# Tuning a minibinder against a HAD-IA family hydrolase

The target was a HAD-IA family hydrolase from Pseudomonadota.

Target sequence: MIQCVIFDFDGTLVDSEVLSNQAFLDLIPSINVSVEEMVKNYSGRKLAWIFSDIEKQFNCKLSPTIEKDYRNRVAELFDTQLRAFDGVHHALDEISLPVCIATSAPVSKVEPALKKTNLSEYFETNIFSSYDIGSWKPEPDIFLYASQCMKVAPQNCLVVEDSPAGVEAANAAGMSAVQFCGSRQPFHSNFIHSYDQLGQWISNL

Starting binder sequence: MSRVARLVERLVELGEEFDVPESDEIREALERVQDALAENGEAPPKDNRRLFLLFARAVAAMGDPELQERFDELFDELREVQ

Structure prediction before any mutation:
């Protein structure tokens, strides 16, 4: 019986991956591919690796301040354009179980984004970040940490994730996982295209 | 003895008391922490946390409420000191 729902943040609750990759295009003129191609190539990768690969791929040298400039540009884009995926608020209103966030992003990025998208009240202080524990998906540690902090056994947790690494982490933690794939082709047998389908997974597990 | 070293000792004692199964992953994580404690007097917080989280999974699988409550106390103490 599911007793807690653990959400990934980027690409699951908020449509942030396009904006995060648009920031690369805004700052690095040498990039000559679409934002959609950048999302395909770079989503889920560590920022330092992405900068290194961009220098190689597009034969350019990035400013020593690029990481700071990137974070500032992402913050600007999020402030003006970030949105929760359709149906997220309604789904969260209908969930009577405890919910939390388990994210690869730092809390300093997640909290302003939750405020901007009117999601803060659902999660309060239950935001668990890989930056705080030093372990990243596909390692299971972030999900095990979330379940322990929420005081719910792993087998009673449902993870909502959009990425292969996140689903792998959930499985390794002994948890059920549902992929939020939106309009994309699913890679996992348990998936939803829209959030109005989430309640069935919570009830049937 | 450091506060973390004492918590690791109590974790091992708890595992012995309830016969918590030790997977290869738990054994390896425990050895890493104990070796660091013996050599340096401390272990990296990440290594301590991984040990406790692997143990948390084993504890949850046993379904013993007393064991779960006592493990939860140890985990909460680890969070306070790290």

All structures and binding effects here are predictions, not measurements, and they may be mistaken.

## Round 1

Phe71Tyr and Asp72Ser, neighbors on the binder's fourth helix, ranked far worse than the starting design. Phe71 had rested against the target's Gln148, and Asp72 had hydrogen-bonded to the same residue. The variant could not be placed reliably on the target. Adding a hydroxyl to the ring while shortening its neighbor may have spoiled the fit around that glutamine.

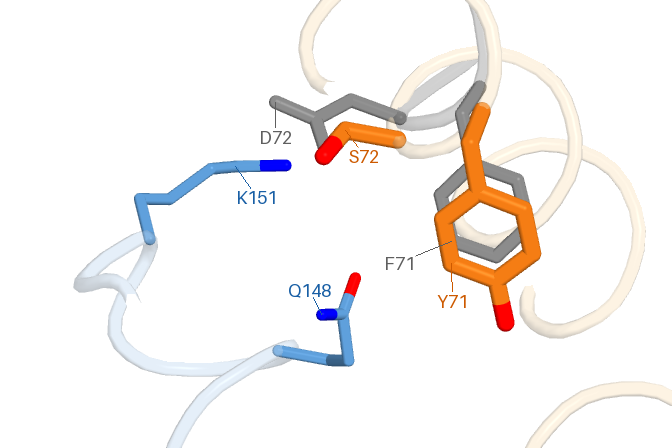
Asp72Ser and Phe71Tyr near target Gln148 and Lys151, with old side chains in gray, new ones in orange and target residues in blue. Throughout, dashed lines are the polar contacts of just the one model drawn; the text follows the consensus of the predictions, so the two can differ.

## Round 2

Ala60Val with Phe75Leu was predicted to be very damaging. On the binder's third helix, Ala60 had touched target Ala153 and Pro154, while Phe75 on the fourth had lain against target Tyr145 and Gln148. No dependable complex emerged, so crowding by the branched valine and loss of the aromatic ring both remained possible causes.

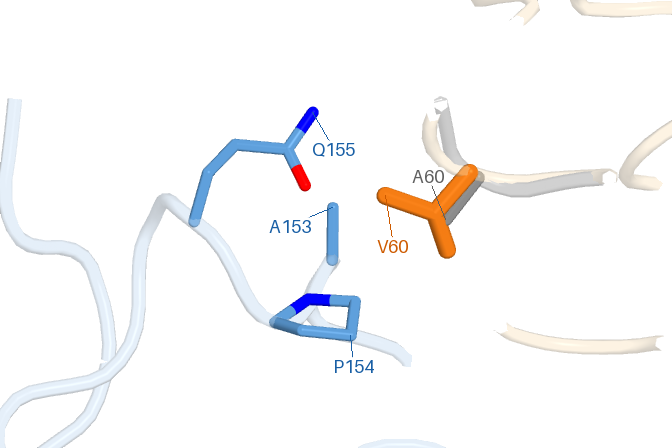
Ala60Val near target Ala153, Pro154 and Gln155, with the variant overlaid on the earlier design's pose.

## Round 3

Combining Arg50Glu and Leu53Ser gave a design that ranked much worse. Arg50 had formed a salt bridge with target Asp141, and Leu53 had nestled among target Asp141, Leu144 and Tyr145. The new arrangement was uncertain, but glutamate would be expected to repel the aspartate, and a small, polar serine would cover little of the nonpolar patch beside it.

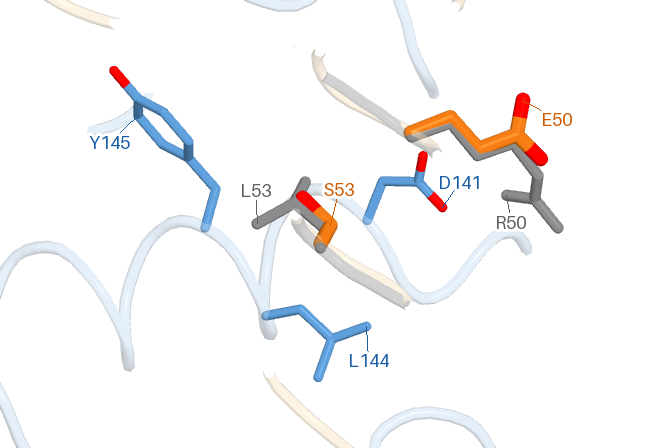
Leu53Ser and Arg50Glu near target Asp141, Leu144 and Tyr145, superimposed on the earlier pose.

## Round 4

Val59Ala and Ala60Trp together ranked far better than the start and became the running best. Where alanine had reached only target Ala153 and Pro154, Trp60 spread along the loop from Lys151 to Pro154 and hydrogen-bonded to target Gln148. Tryptophan offers both a broad face and a ring NH, which plausibly suited this mix of loop surface and polar side chain. Binder position 59 made no consistent contact before or after, making Trp60 the likelier contributor, although neither mutation was tested alone.

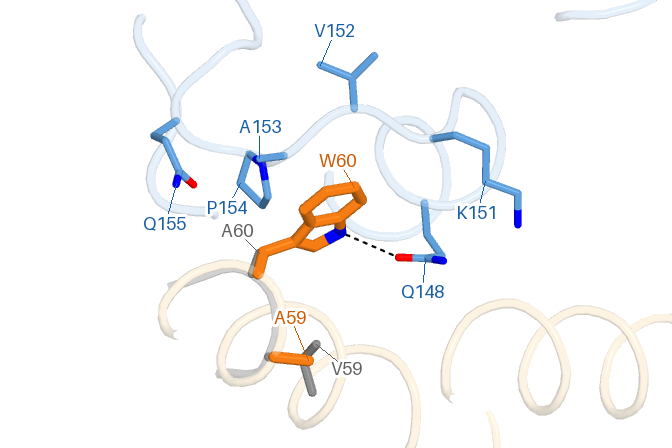
Ala60Trp and Val59Ala with target Gln148 and the stretch from Lys151 to Gln155.

## Round 5

The trio Arg57Lys, Phe71Tyr and Phe75Ala ranked far below the new running best. Arg57 had leaned on target Leu144 and hydrogen-bonded to the backbone of target Ala172. Both phenylalanines had touched target Gln148, with Phe75 also meeting target Tyr145. Cutting that ring back to a methyl group probably removed useful packing, but without a trustworthy structure the cause stayed open.

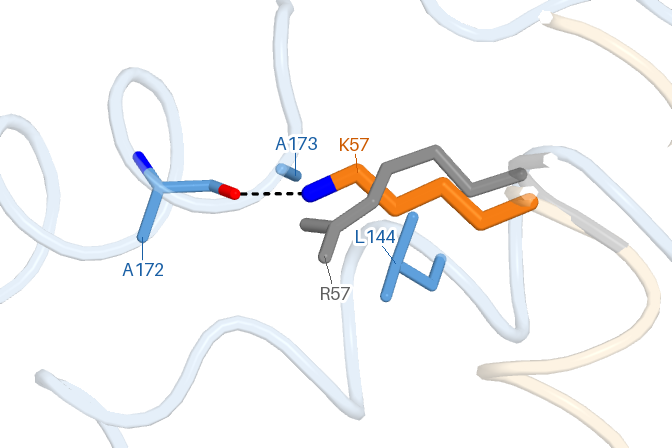
Arg57Lys beside target Leu144, Ala172 and Ala173.

## Round 6

Arg49Val plus Phe75Ser was predicted to be strongly damaging. Val49 still touched target Ile133 and Tyr145, but lacked arginine's hydrogen bond to the Ile133 backbone. Ser75 gained a hydrogen bond to target Gln148 while giving up the contact with Tyr145.

Elsewhere, binder Arg57 let go of target Leu144 and Ala172, and binder Trp60 lost its hydrogen bond to target Gln148. The smaller side chains seemed to loosen the interface well beyond their own positions.

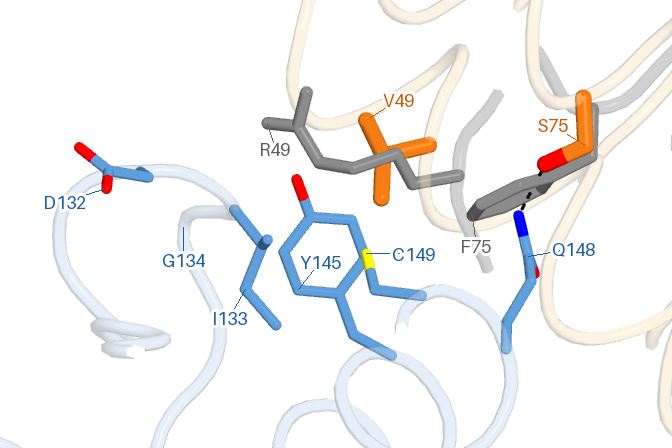
Arg49Val and Phe75Ser with target residues including Ile133, Tyr145 and Gln148.

## Round 7

With Arg49Lys, Leu53Ile and Phe71Leu, the binder ranked far worse. Lys49 kept its packing but not the hydrogen bond to target Ile133, Ile53 traded target Asp141 for Ile133, and Leu71 only grazed target Gln148.

Binder Lys46, Ala56 and Gln68 picked up contacts, while binder Arg57 and Arg79 lost their hydrogen bonds to target Ala172 and Tyr145, respectively. Each substitution was chemically conservative, yet together they apparently changed how the helices sat.

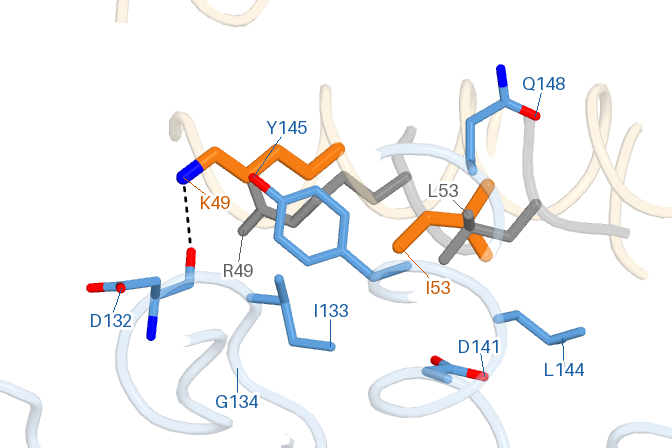
Leu53Ile and Arg49Lys with target residues including Ile133, Asp141, Leu144 and Tyr145.

## Round 8

Arg49Val returned alongside Phe75Ala, and the pair ranked much worse than the running best. Valine could not reproduce Arg49's hydrogen bond to the target's Ile133 backbone, and alanine was probably too short to span target Tyr145 and Gln148 as Phe75 had. The variant's placement was too uncertain to check this.

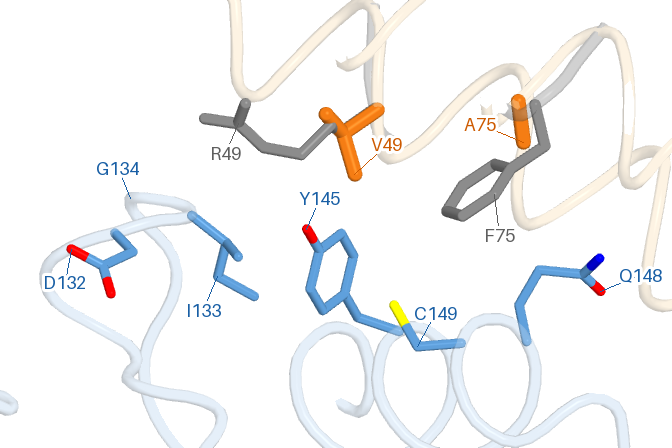
Arg49Val and Phe75Ala laid onto the earlier pose, near target Ile133, Tyr145 and Gln148.

## Round 9

Ala56Ile and Asp76Pro were predicted to do severe damage together. Ala56 had just brushed target Gln148, and Asp76 had made a salt bridge with target Lys151. No convincing bound arrangement was found. Proline removed the charge and, lacking a backbone NH, may have disrupted the fourth helix, while isoleucine may have been too bulky for its spot.

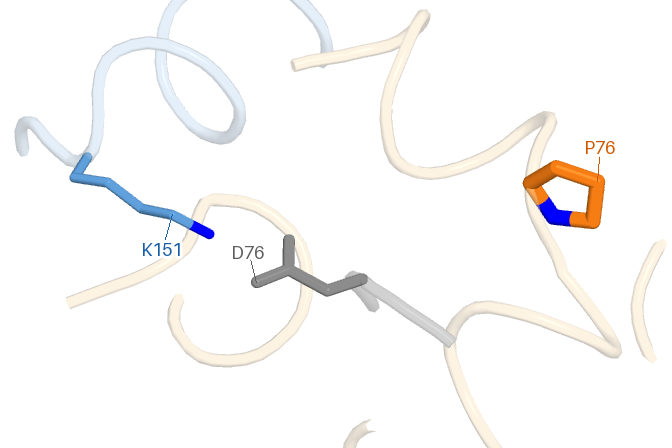
Asp76Pro near target Lys151, with the variant placed on the earlier pose.

## Round 10

A variant carrying Trp60Phe and Asp72Glu ranked far worse. Phe60 touched target Gln148, Ala153 and Pro154 and made a backbone hydrogen bond to target Gln155. However, it lost tryptophan's hydrogen bond to Gln148 and its reach to target Lys151 and Val152.

Asp72 had hydrogen-bonded to Gln148 and rested against Lys151, whereas the longer Glu72 hardly met either. Binder Arg79 also slipped off target Cys149. Keeping a ring and a negative charge was apparently not enough without the same geometry.

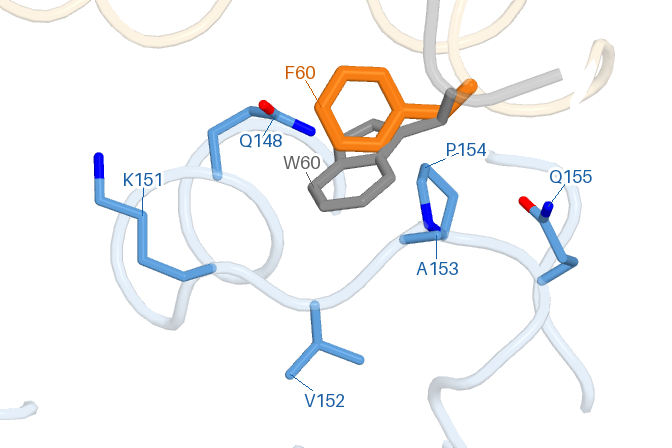
Trp60Phe with target Gln148 and residues Lys151 through Gln155.

## Round 11

Phe71Leu paired with Asp76Lys was predicted to be highly damaging. Leu71 no longer kept phenylalanine's contact with target Gln148. Lys76 put a positive charge beside target Lys151, where aspartate had formed a salt bridge, probably turning attraction into repulsion. The contact between binder Arg79 and target Cys149 disappeared too.

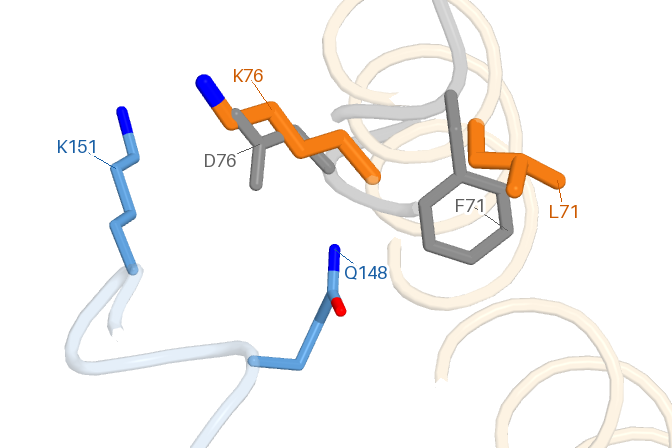
Asp76Lys and Phe71Leu with target Gln148 and Lys151.

## Round 12

Glu31Arg and Arg49Tyr ranked better, and both were carried into the running best. Tyr49 lay against target Ile133 and Tyr145 as arginine had, though without the backbone hydrogen bond. That bond was therefore dispensable here, and an aromatic ring may cover this largely nonpolar patch better than valine or lysine. Position 31, on the binder's second helix, had no lasting target contact in either form, so the contacts could not explain any share it had in the gain.

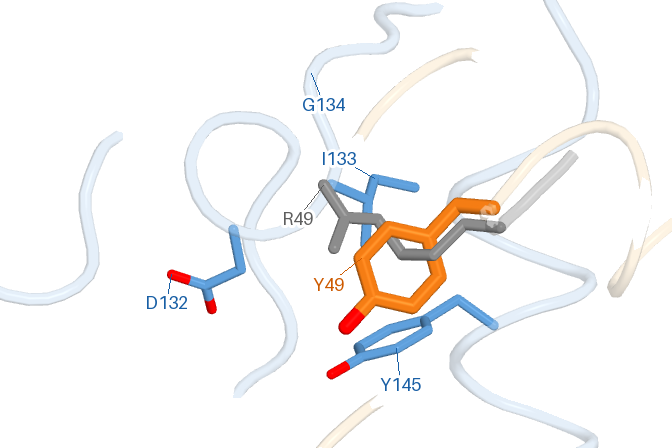
Arg49Tyr beside target Asp132, Ile133, Gly134 and Tyr145.

## Round 13

The combination of Pro45Ile, Lys46Arg and Arg57Val was predicted to be advantageous, and it became the running best. Ile45 reached target Ile133, where proline had made no regular contact. Arg46 kept lysine's contact with target Gly134 and added a salt bridge to target Glu139. Val57 stayed against target Leu144 but gave up the hydrogen bond to target Ala172.

Binder Arg50 and Asp72 also gained packing against target Asp141 and Lys151, respectively. The added contacts near the start of the third helix may have outweighed the lost bond, though the mutations' separate effects were unknown.

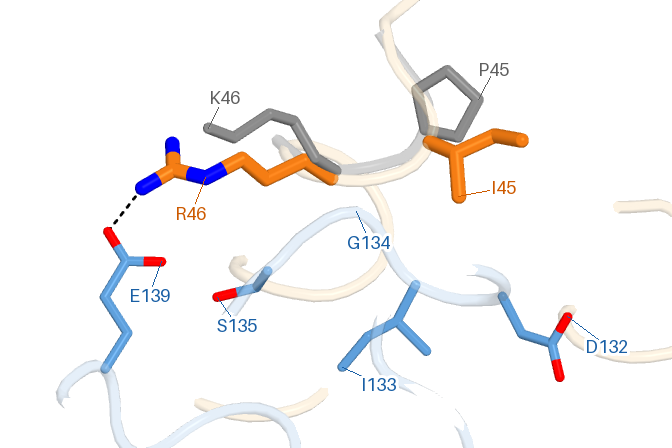
Lys46Arg and Pro45Ile with target residues including Ile133, Gly134 and Glu139.

## Round 14

Introducing Phe75Gln and Arg79Trp made the design rank far worse. Phe75 had covered target Tyr145 and Gln148, while Arg79 had hydrogen-bonded to Tyr145 and lain against it and target Cys149. The complex could not be modelled with confidence. Glutamine may have been too polar for the first role, and tryptophan too bulky and rigid for the second.

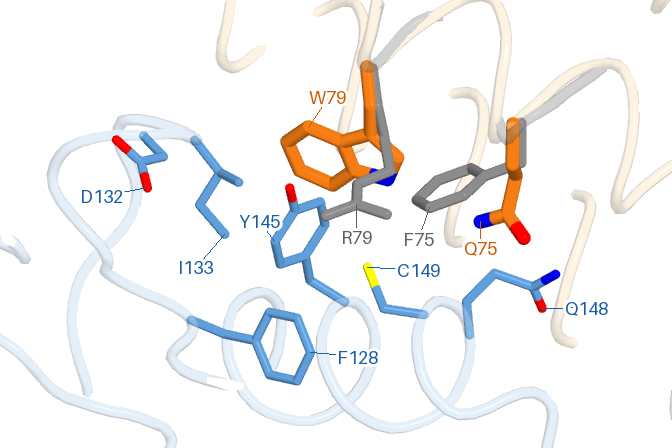
Arg79Trp and Phe75Gln overlaid on the earlier pose, near target Phe128, Tyr145, Gln148 and Cys149.

## Round 15

Arg46Lys with Leu53Val was predicted to be tolerated, ranking about level with the running best, which stayed unchanged. Lys46 preserved both the contact with target Gly134 and the salt bridge to target Glu139, suggesting that either positive side chain could serve. Val53 lost touch with target Asp141 but still covered Leu144 and Tyr145. New contacts from binder Ala56 to target Gln148 and from binder Phe75 to target Cys149 may have compensated.

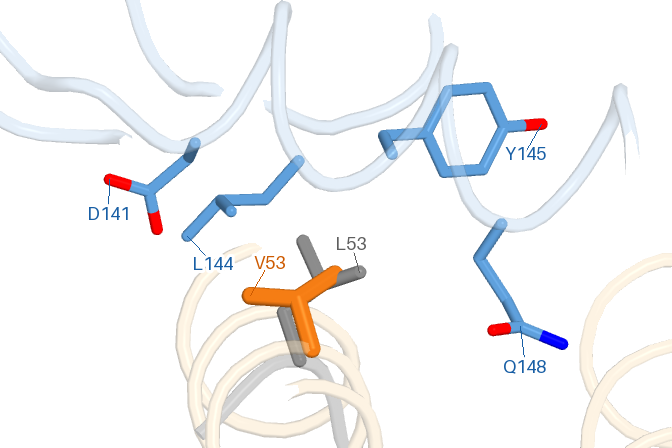
Leu53Val among target Asp141, Leu144, Tyr145 and Gln148.

## Round 16

Arg50Tyr and Arg79Phe produced a much worse ranking. In the running best, Arg50 formed salt bridges with target Glu139 and Asp141, and Arg79 hydrogen-bonded to target Tyr145. Tyrosine could not supply the charge, nor phenylalanine the hydrogen bond, which may be why the variant had no well-defined position on the target.

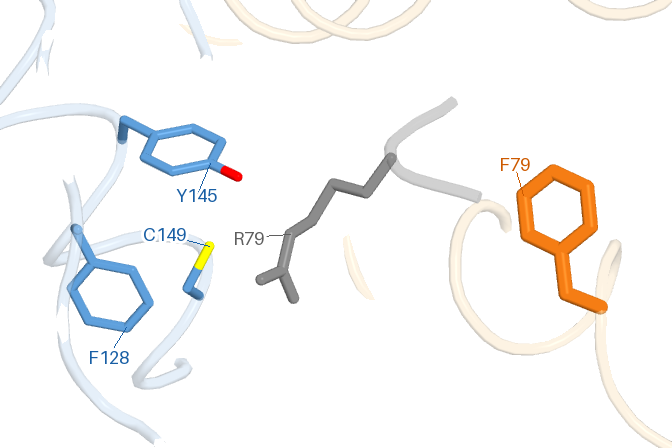
Arg79Phe near target Phe128, Tyr145 and Cys149, superimposed on the earlier pose.

## Round 17

Together, Ile45Tyr, Arg50Leu and Phe75Met were predicted to be severely damaging. Ile45 had touched target Ile133, Arg50 had paired with target Glu139 and Asp141, and Phe75 had met target Tyr145 and Gln148. Losing the positive charge at 50 was a plausible cause, as in rounds 3 and 16, but no reliable structure was available to weigh it against the other changes.

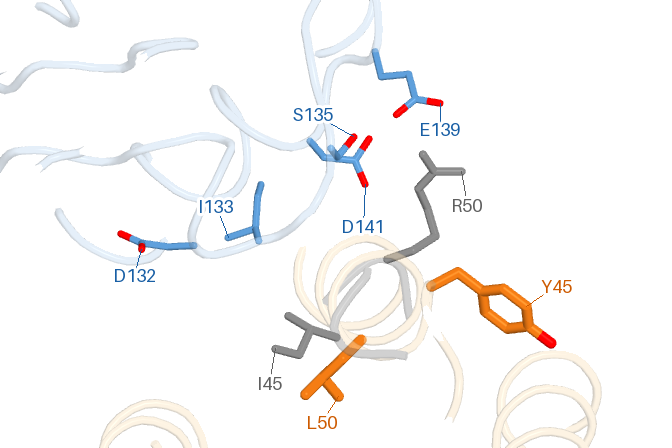
Arg50Leu and Ile45Tyr laid onto the earlier pose, near target Ile133, Glu139 and Asp141.

## Round 18

Trp60Arg and Phe75Leu ranked far worse, and the binder settled into a different position. Tryptophan had engaged target Gln148 and the Lys151 to Pro154 loop, but Arg60 instead formed salt bridges with target Glu139 and Asp141. Leu75 lost phenylalanine's contacts with target Tyr145 and Gln148 and found no stable replacement. The new charge pairs apparently did not make up for the original fit.

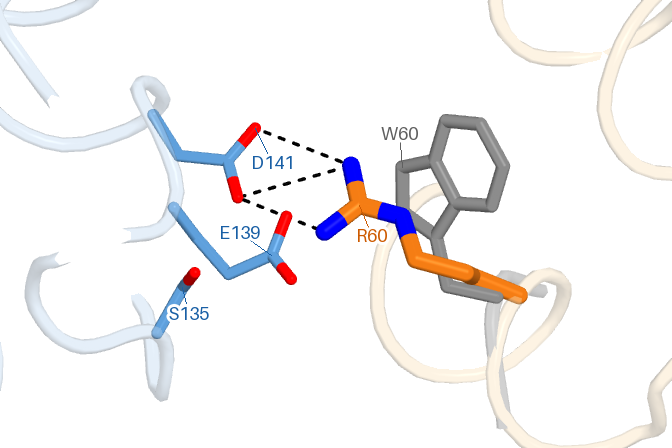
Trp60Arg near target Ser135, Glu139 and Asp141, with the old binder overlaid on the new pose.

## The best design

The design from round 13 was the overall best, ranking far better than the start and having a confidently predicted interface. It carried Glu31Arg, Pro45Ile, Lys46Arg, Arg49Tyr, Arg57Val, Val59Ala and Ala60Trp.

Final binder sequence: MSRVARLVERLVELGEEFDVPESDEIREALRRVQDALAENGEAPIRDNYRLFLLFAVAAWAMGDPELQERFDELFDELREVQ

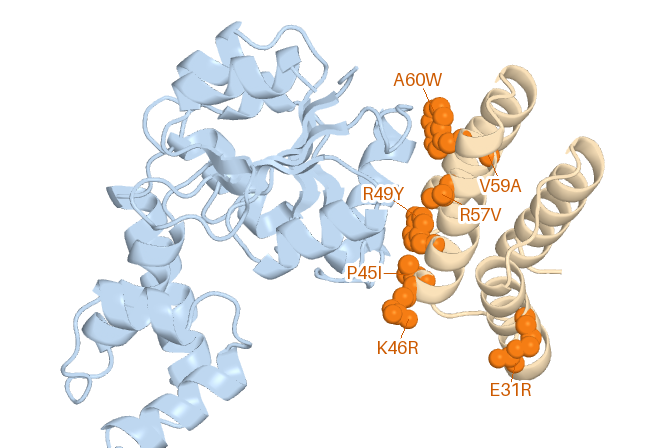
The whole final complex, with the target in pale blue, the binder in pale orange and side chains that differ from the start as orange spheres.

## What this target wants from a binder

The predictions favored a binder whose third and fourth helices covered target Leu144, Tyr145 and Gln148, with complementary charges on either side. Because mutations always came in groups, the preferences at single positions are inferences.

On the third helix, the predictions favored tryptophan at 60, lying along the target's Lys151 to Pro154 loop and hydrogen-bonding to Gln148. Isoleucine at 45 and tyrosine at 49 suited target Ile133, while leucine or valine at 53 and valine at 57 suited target Leu144. The target's acidic Glu139 and Asp141 called for arginine at 50 and either arginine or lysine at 46.

On the fourth helix, the original residues fared best: phenylalanines at 71 and 75 against target Gln148, aspartates at 72 and 76 for target Gln148 and Lys151, and arginine at 79 for target Tyr145. Every variant that altered any of these ranked far worse, even with conservative substitutions. The predictions argued against shrinking those rings, replacing binder Trp60, putting proline in the fourth helix, or removing or reversing the binder's charges at 50 and 76.